Mutating a nanobody against an AraC family ligand-binding domain

The target is the AraC family transcriptional regulator ligand-binding domain-containing protein from Acinetobacter nosocomialis.

Target sequence: MLEFQDYLRAPSSVQLLLELGDQLNIQRTHLLAGTGLTLTRLNDTNSVVTPDEELGVINNLIKILSAHTAGLGLITGFNHQLTTYGILGYALMSSATGLEAMQLVQRYLALTYTFVKINFQQKNKECMICFTEPVGLTQELQRFVLERAMAATLRVISDIYEGSFQLDAFHLKYGEPESCLLNIPKEYLGAPIQFNQKENILKFNSSQLLHTLPHVKPNTAAMCERL

Starting nanobody, numbered sequentially: QVQLQESGGGLVQAGGSLRLSCAASGQTSGLDVVGWFRQAPGKEREFVALIRWSSDSTYYADSVQGRFTISRDNAETTVYLQMNSLKPEDTAVYYCAAILFDSPGYHEEGLYWGQGTQVTVSS

Co-folded model of the target and the binder:
């Protein structure tokens, strides 16, 4: 449902939208028009952004580009970093295993910077991350936020695994972009980005969840205990 | 709501040590992540270290790895930052931050900050 509209967020996701606009030669003032946001407010470390303010920026982008926005959510999402999510991003880096990290993603990441429901499922050796569009948005907005959520999730996973994560499927139910002002990668983490699929799903082999993540460093206390 | 109170800051010579404390009070059920950030004059607030309440998992910024240790005390709902081998560049206001599981999400309303404690490292 529209549960995301009751919470505030840090300005970093809007900053990434402005950076996308820069790449497309769109003035930042045009992206912020009518939203209530200013550059001063977005540069304030302690400021917050409402869901409606962020959606206003995305909607301005869609209007300016006259529906040439297909695929741009993916590009924006791949530019998210762990630091984009503040302390939550660093909490993901504290995870010892991929399973712990995915549990955090399901619990918390769906409530930050995303307008979509993210659901983790595991069956036998296959894990799936399913993305559900929010109700009450136009089709163009739904596509953009869905693309962004899927790409940002994978970028976060890639950062946690230091690029070693292998994806089995990257499925979007939307049509292929007929034109895109920026180059969309044909694959990510070893899987082709496939359009016209039944659902918005990421799939991967579950064995990767059981291994210790690369960021986990040897504990000095554990070494001392062995001595 | 939750209140975070930092203590233990002060003036110390380079190479010295300090131990910061962050005491959490109020509705602390659901406390999940507690961490430290710092802000030097004229710089952006930056991450230092965090600990997961459920697992004691920790994570450190590269600049403090091996010198700083984060830990907690279940009985007092308190998180500590042991800072060893301090350098003048560690001079900053140190802020405690927390995320609670039962908050309405990770938004600024679900993220709590302390008032900060000054750490000054003299050369």
């Amino acid at each position: 449902m529209l549960e995301f509209q009751d919470y505030l967020r840090a300005p970093s996701s809007v900053q990434l939208l402005l950076e996308l606009g820069d790449q497309l030669n769109i003035q930042r003032t045009h992206l912020l028009a009518g939203t209530g946001l200013t550059l001063t407010r977005l540069n304030d470390t302690n400021s917050v952004v409402t869901p409606d303010e962020e959606l206003g920026v995305i909607n301005n982008l869609i209007k300016i580009l006259s529906a040439h926005t297909a695929g741009l959510g993916l590009i924006t999402g791949f530019n998210h970093q762990l630091t984009t999510y503040g302390i939550l991003g660093y909490a993901l880096m504290s995870s010892a295993t991929g399973l712990e990290a995915m549990q955090l993603v399901q619990r918390y990441l769906a409530l930050t910077y995303t307008f979509v429901k993210i659901n983790f499922q595991q069956k036998n050796k296959e894990c799936m991350i399913c993305f559900t569009e929010p109700v009450g948005l136009t089709q163009e907005l739904q596509r953009f936020v869905l693309e962004r959520a899927m790409a940002a999730t994978l970028r976060v996973i890639s950062d946690i695994y230091e690029g070693s994560f292998q994806l089995d499927a990257f499925h979007l139910k939307y049509g292929e972009p007929e034109s895109c002002l920026l180059n969309i990668p044909k694959e990510y983490l070893g899987a082709p980005i496939q359009f016209n699929q039944k659902e918005n799903i990421l799939k991967f082999n579950s064995s990767q969840l059981l291994h210790t993540l690369p960021h986990v460093k040897p504990n000095t206390a554990a070494m001392c205990e062995r001595l | 709501q939750v209140q975070l109170q930092e203590s233990g800051g002060g003036l110390v010579q380079a190479g010295g040590s300090l131990r910061l404390s962050c005491a959490a009070s109020g509705q602390t059920s659901g406390l999940d992540v507690v961490g430290w950030f710092r802000q030097a004059p004229g710089k952006e607030r930056e991450f230092v270290a965090l600990i997961r309440w459920s697992s004691d998992s920790t994570y450190y910024a590269d600049s403090v790895q091996g010198r700083f240790t984060i830990s907690r005390d279940n009985a007092e709902t308190t998180v500590y930052l042991q800072m060893n081998s301090l350098k003048p560049e560690d001079t900053a206001v140190y802020y405690c931050a927390a995320i609670l599981f039962d908050s309405p999400g990770y938004h600024e309303e679900g993220l709590y900050w302390g008032q900060g404690t000054q750490v000054t490292v003299s050369s």

All structures and outcomes here are computed rather than measured, so real binding may differ.

The first candidate combines G35→F, Y59→R and Y106→L, and ranks lower than the start, which remains the parent sequence. Before mutation, Y59 in CDR2 lies against target Y90, M93 and S94, Y106 meets target L88, and G35 grazes target I87. The mutant has no reliable pose, and no single change can be blamed.

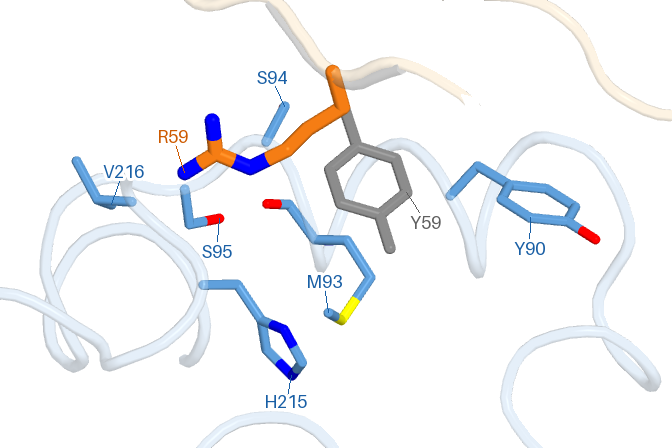
Y59→R overlaid on the earlier pose near target Y90, M93 and S94, with the old side chain gray, the new orange and target residues blue. Here and below, any dashes link polar atoms that lie close in one sampled model; a bond that most other predictions lack is treated as absent in the text.

S57→G with L100→I is predicted to improve binding, and both enter the parent sequence. Position 57 largely withdraws from target S94, while I100 now brushes target Y108. The pose shifts and binder I99 also reaches that tyrosine, so the gain may come from how CDR3 settles.

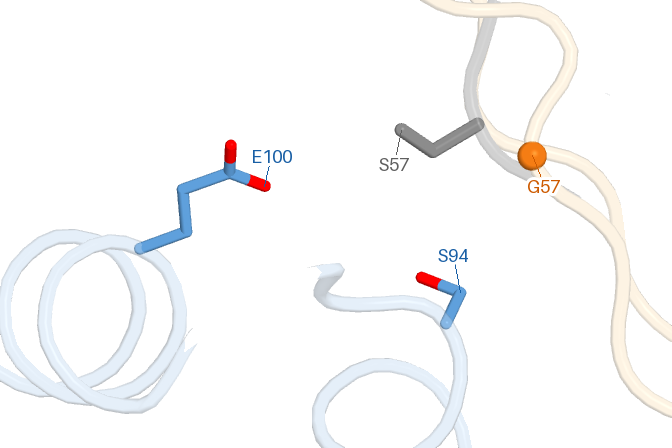
S57→G near target S94 and E100.

Next, V33→Y with V34→R ranks far lower. In the parent sequence, V33 of CDR1 fits against target I87 and A91, and V34 only skims the isoleucine. A large ring and a charge may suit this nonpolar patch poorly, though the mutant cannot be placed with confidence.

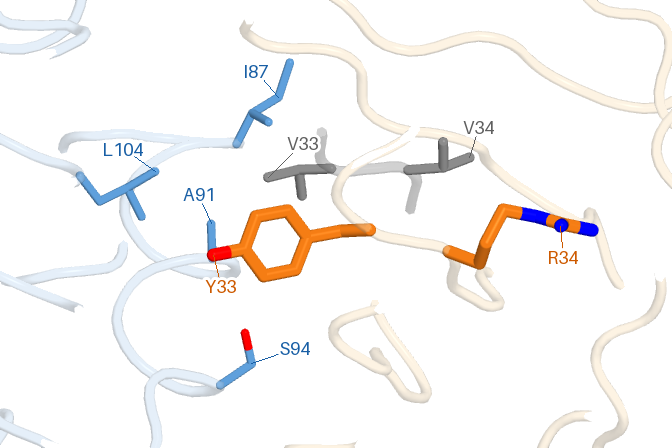
V33→Y and V34→R with target I87, A91, S94 and L104.

The combination of G35→N, Y59→M and Y106→G is predicted to be very harmful. Y59 had rested on target Y90 and M93, and the Y106 backbone had hydrogen bonded to target Y7. No dependable pose emerges. Losing a flat ring, loosening CDR3 or crowding position 35 could each contribute.

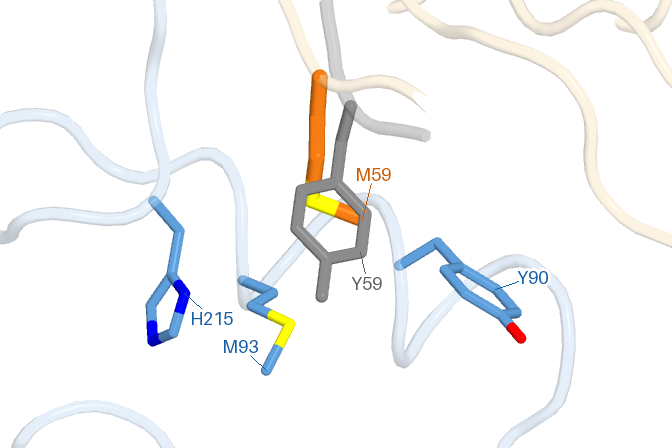
Y59→M beside target Y90, M93 and H215.

A candidate carrying D32→E, G57→V and the reversion I100→L ranks higher and becomes the parent sequence. The longer E32 keeps the hydrogen bond to target Y108 and reaches target L104, but gives up a salt bridge to target R107. V57 restores contact with target S94, while position 100 stays marginal. Binder R52 also gains a salt bridge to target E100 and hydrogen bonds to target S94 and the A91 backbone. That network may explain the gain, but it cannot be assigned to one mutation.

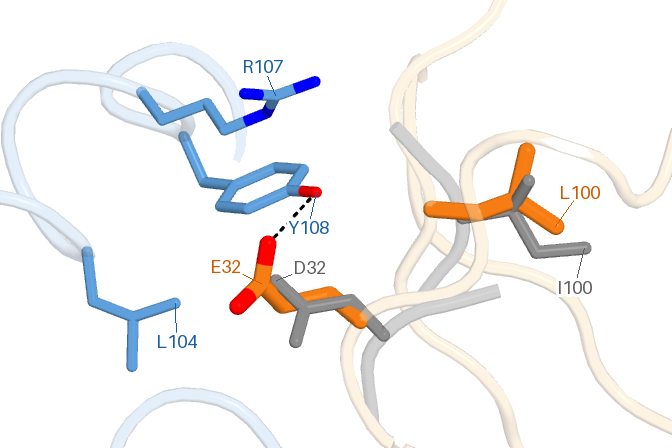
D32→E and I100→L with target L104, R107 and Y108.

G30→I plus H107→M is predicted to impair binding severely. Position 30 loses its faint contact with target Y108, and position 107 moves from the edge of target Y7 onto target L111. Meanwhile, binder E32 loses its contact with target L104 and hydrogen bond to target Y108, and binder R52 releases the target A91 backbone. These losses probably outweigh the new hydrophobic contact.

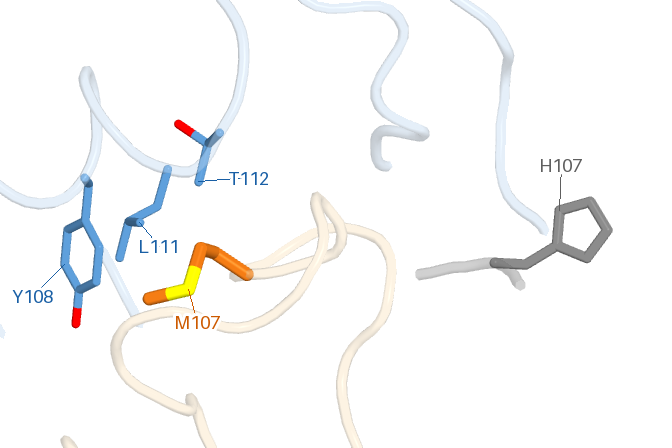
H107→M near target Y108, L111 and T112, with the old binder overlaid on the new pose.

With V33→P and G35→F, the design ranks much lower. Both original residues face target I87, and the mutant's placement is uncertain. Proline removes a backbone hydrogen bond donor and phenylalanine needs far more room than glycine, so either could distort this surface.

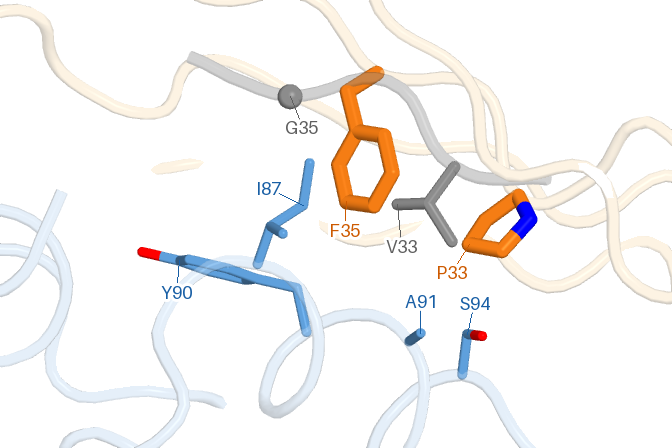
V33→P and G35→F with target I87, Y90, A91 and S94.

Pairing R52→W with L111→G is predicted to be harmful. In a shifted pose, tryptophan lies against target A91 and L104 and still hydrogen bonds to target S94, but a neutral ring cannot replace the salt bridge to target E100. Glycine also removes the contact between binder L111 and the target's own L111. Either loss could matter.

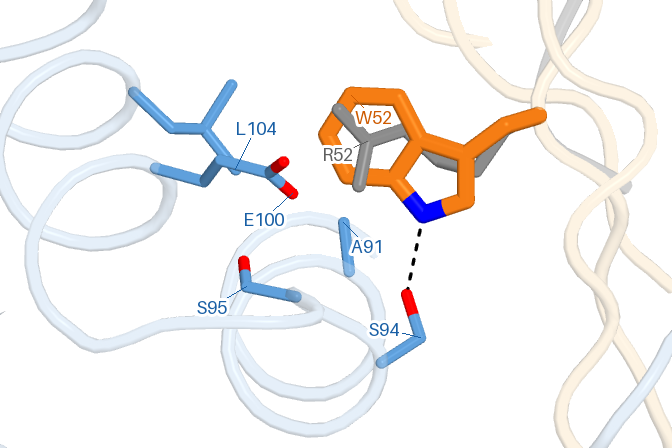
R52→W among target A91, S94, S95, E100 and L104.

The candidate with L50→F, A97→T and G105→S ranks far lower. Beforehand, L50 sits against target Y90 and A91, A97 just reaches target I87, and G105 has no lasting contact. Extra bulk at 50 or 97 may crowd the interface, but there is no trustworthy pose to check.

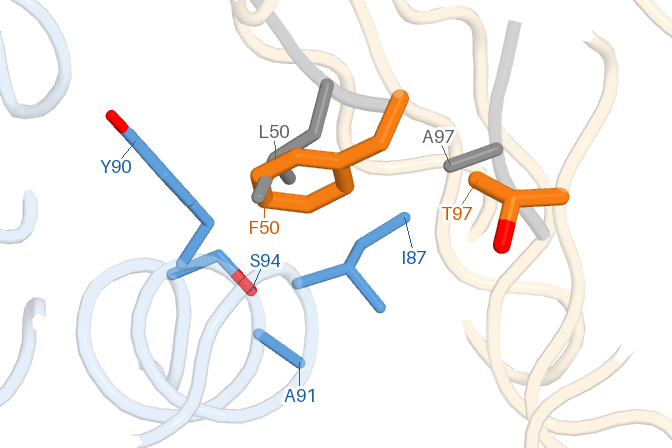
L50→F and A97→T with target I87, Y90, A91 and S94.

On its own, F101→T is predicted to impair binding greatly. The CDR3 phenylalanine covers target R107 and Y108, and its backbone hydrogen bonds to the latter. Threonine keeps only a glancing contact with that tyrosine. The ring likely both buries surface and holds the backbone where it can bond.

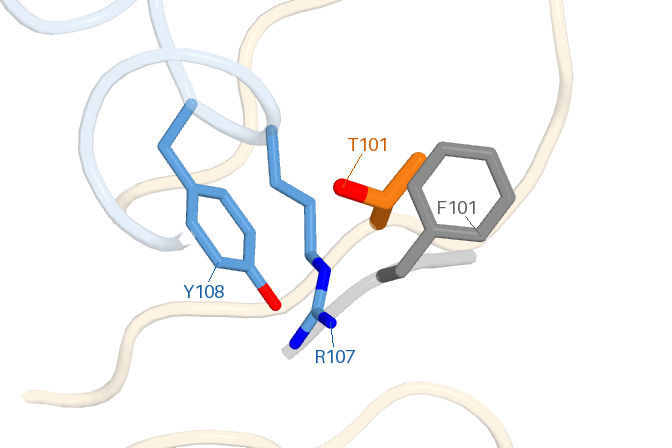
F101→T beside target R107 and Y108.

Together, E32→L, Y59→F and L111→V rank much lower, with no convincing pose. Leucine cannot make glutamate's side-chain hydrogen bond to target Y108, phenylalanine drops the hydroxyl from the ring beside target M93 and S94, and valine has less reach toward target L111. Their separate costs are unknown.

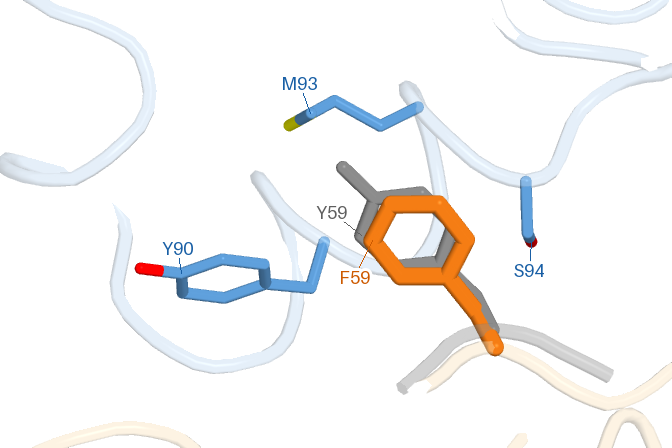
Y59→F with target Y90, M93 and S94.

The single mutation Y59→E is predicted to be very harmful, and the complex no longer has a reliable arrangement. This isolates position 59. The patch formed by target Y90, M93 and S94 appears to prefer tyrosine's broad ring to a carboxylate, which is costly to take out of water.

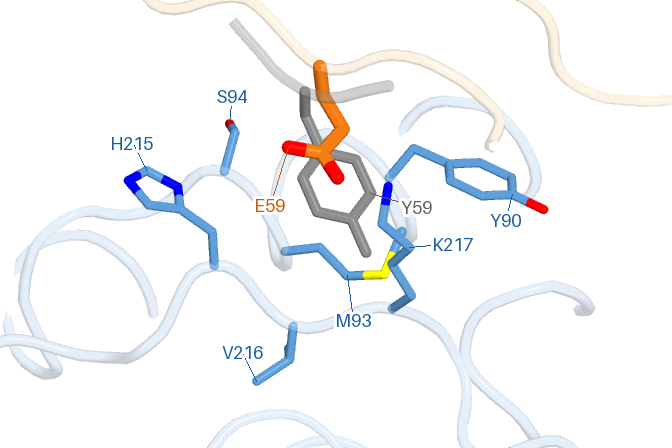
Y59→E near target Y90, M93, S94 and K217.

I99→L ranks higher and joins the parent sequence. Leucine keeps the contacts with target I87, L88 and Y108 but leaves target L111. Elsewhere, binder E32 trades target L104 for R107, and binder E109 gains a hydrogen bond to the target L8 backbone. Moving the side chain's branch point outward may let CDR3 seat more comfortably.

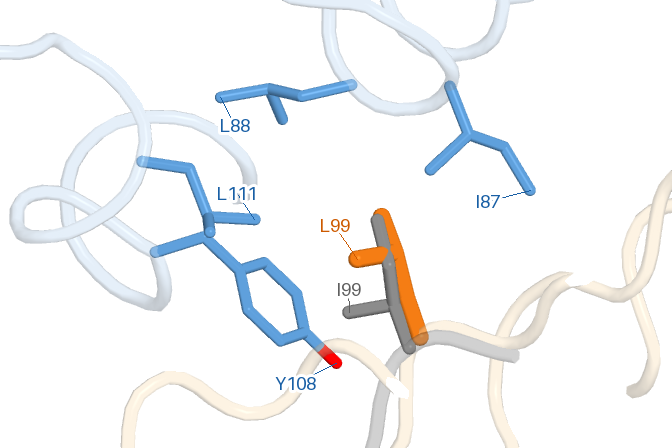
I99→L among target I87, L88, Y108 and L111.

Combining L50→M, V57→K and A97→N is predicted to impair binding sharply, so the parent sequence stands. The mutations put a more flexible chain where leucine met target Y90 and A91, a charge near target S94 and a polar amide near target I87. Without a credible pose, the contacts cannot settle the cause.

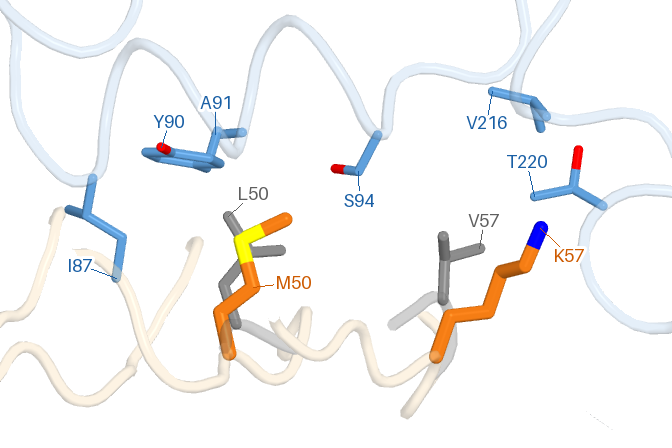
L50→M and V57→K with target I87, Y90, A91 and S94.

The best design overall carries D32→E, S57→V and I99→L. It ranks far higher than the start, and its predicted interface is moderately confident.

Final sequence: QVQLQESGGGLVQAGGSLRLSCAASGQTSGLEVVGWFRQAPGKEREFVALIRWSSDVTYYADSVQGRFTISRDNAETTVYLQMNSLKPEDTAVYYCAALLFDSPGYHEEGLYWGQGTQVTVSS

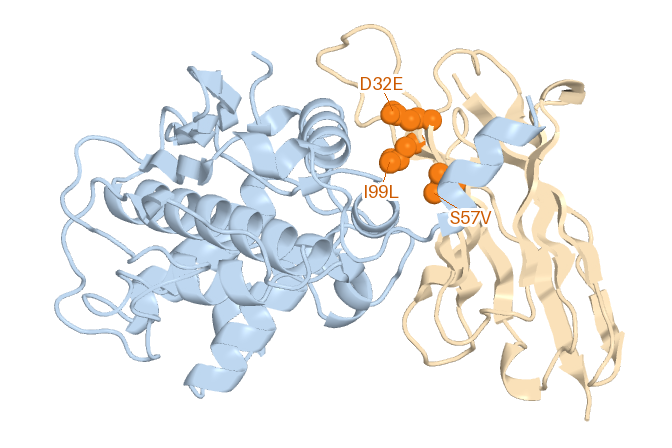
The final complex, with the target pale blue, the binder pale orange and side chains that differ from the start as orange spheres.

The predictions favor a nonpolar binder surface over target I87, L88, Y90 and A91, built from aliphatic V33, L50 and L99 and the framework rings F37 and F47. Single mutations give the clearest guidance: tyrosine at 59 against target Y90, M93 and S94, phenylalanine at 101 by target R107 and Y108, and leucine over isoleucine at 99.

Around that core, the favored design matches charges, pairing binder E32 with target R107, binder R52 with target E100 and binder D56 with target R226. The predictions argue against an acid at 59 or a small polar residue at 101. More tentatively, since these mutations came in groups, they discourage added bulk at 33, 35, 50 and 97, and removing the charge at 52.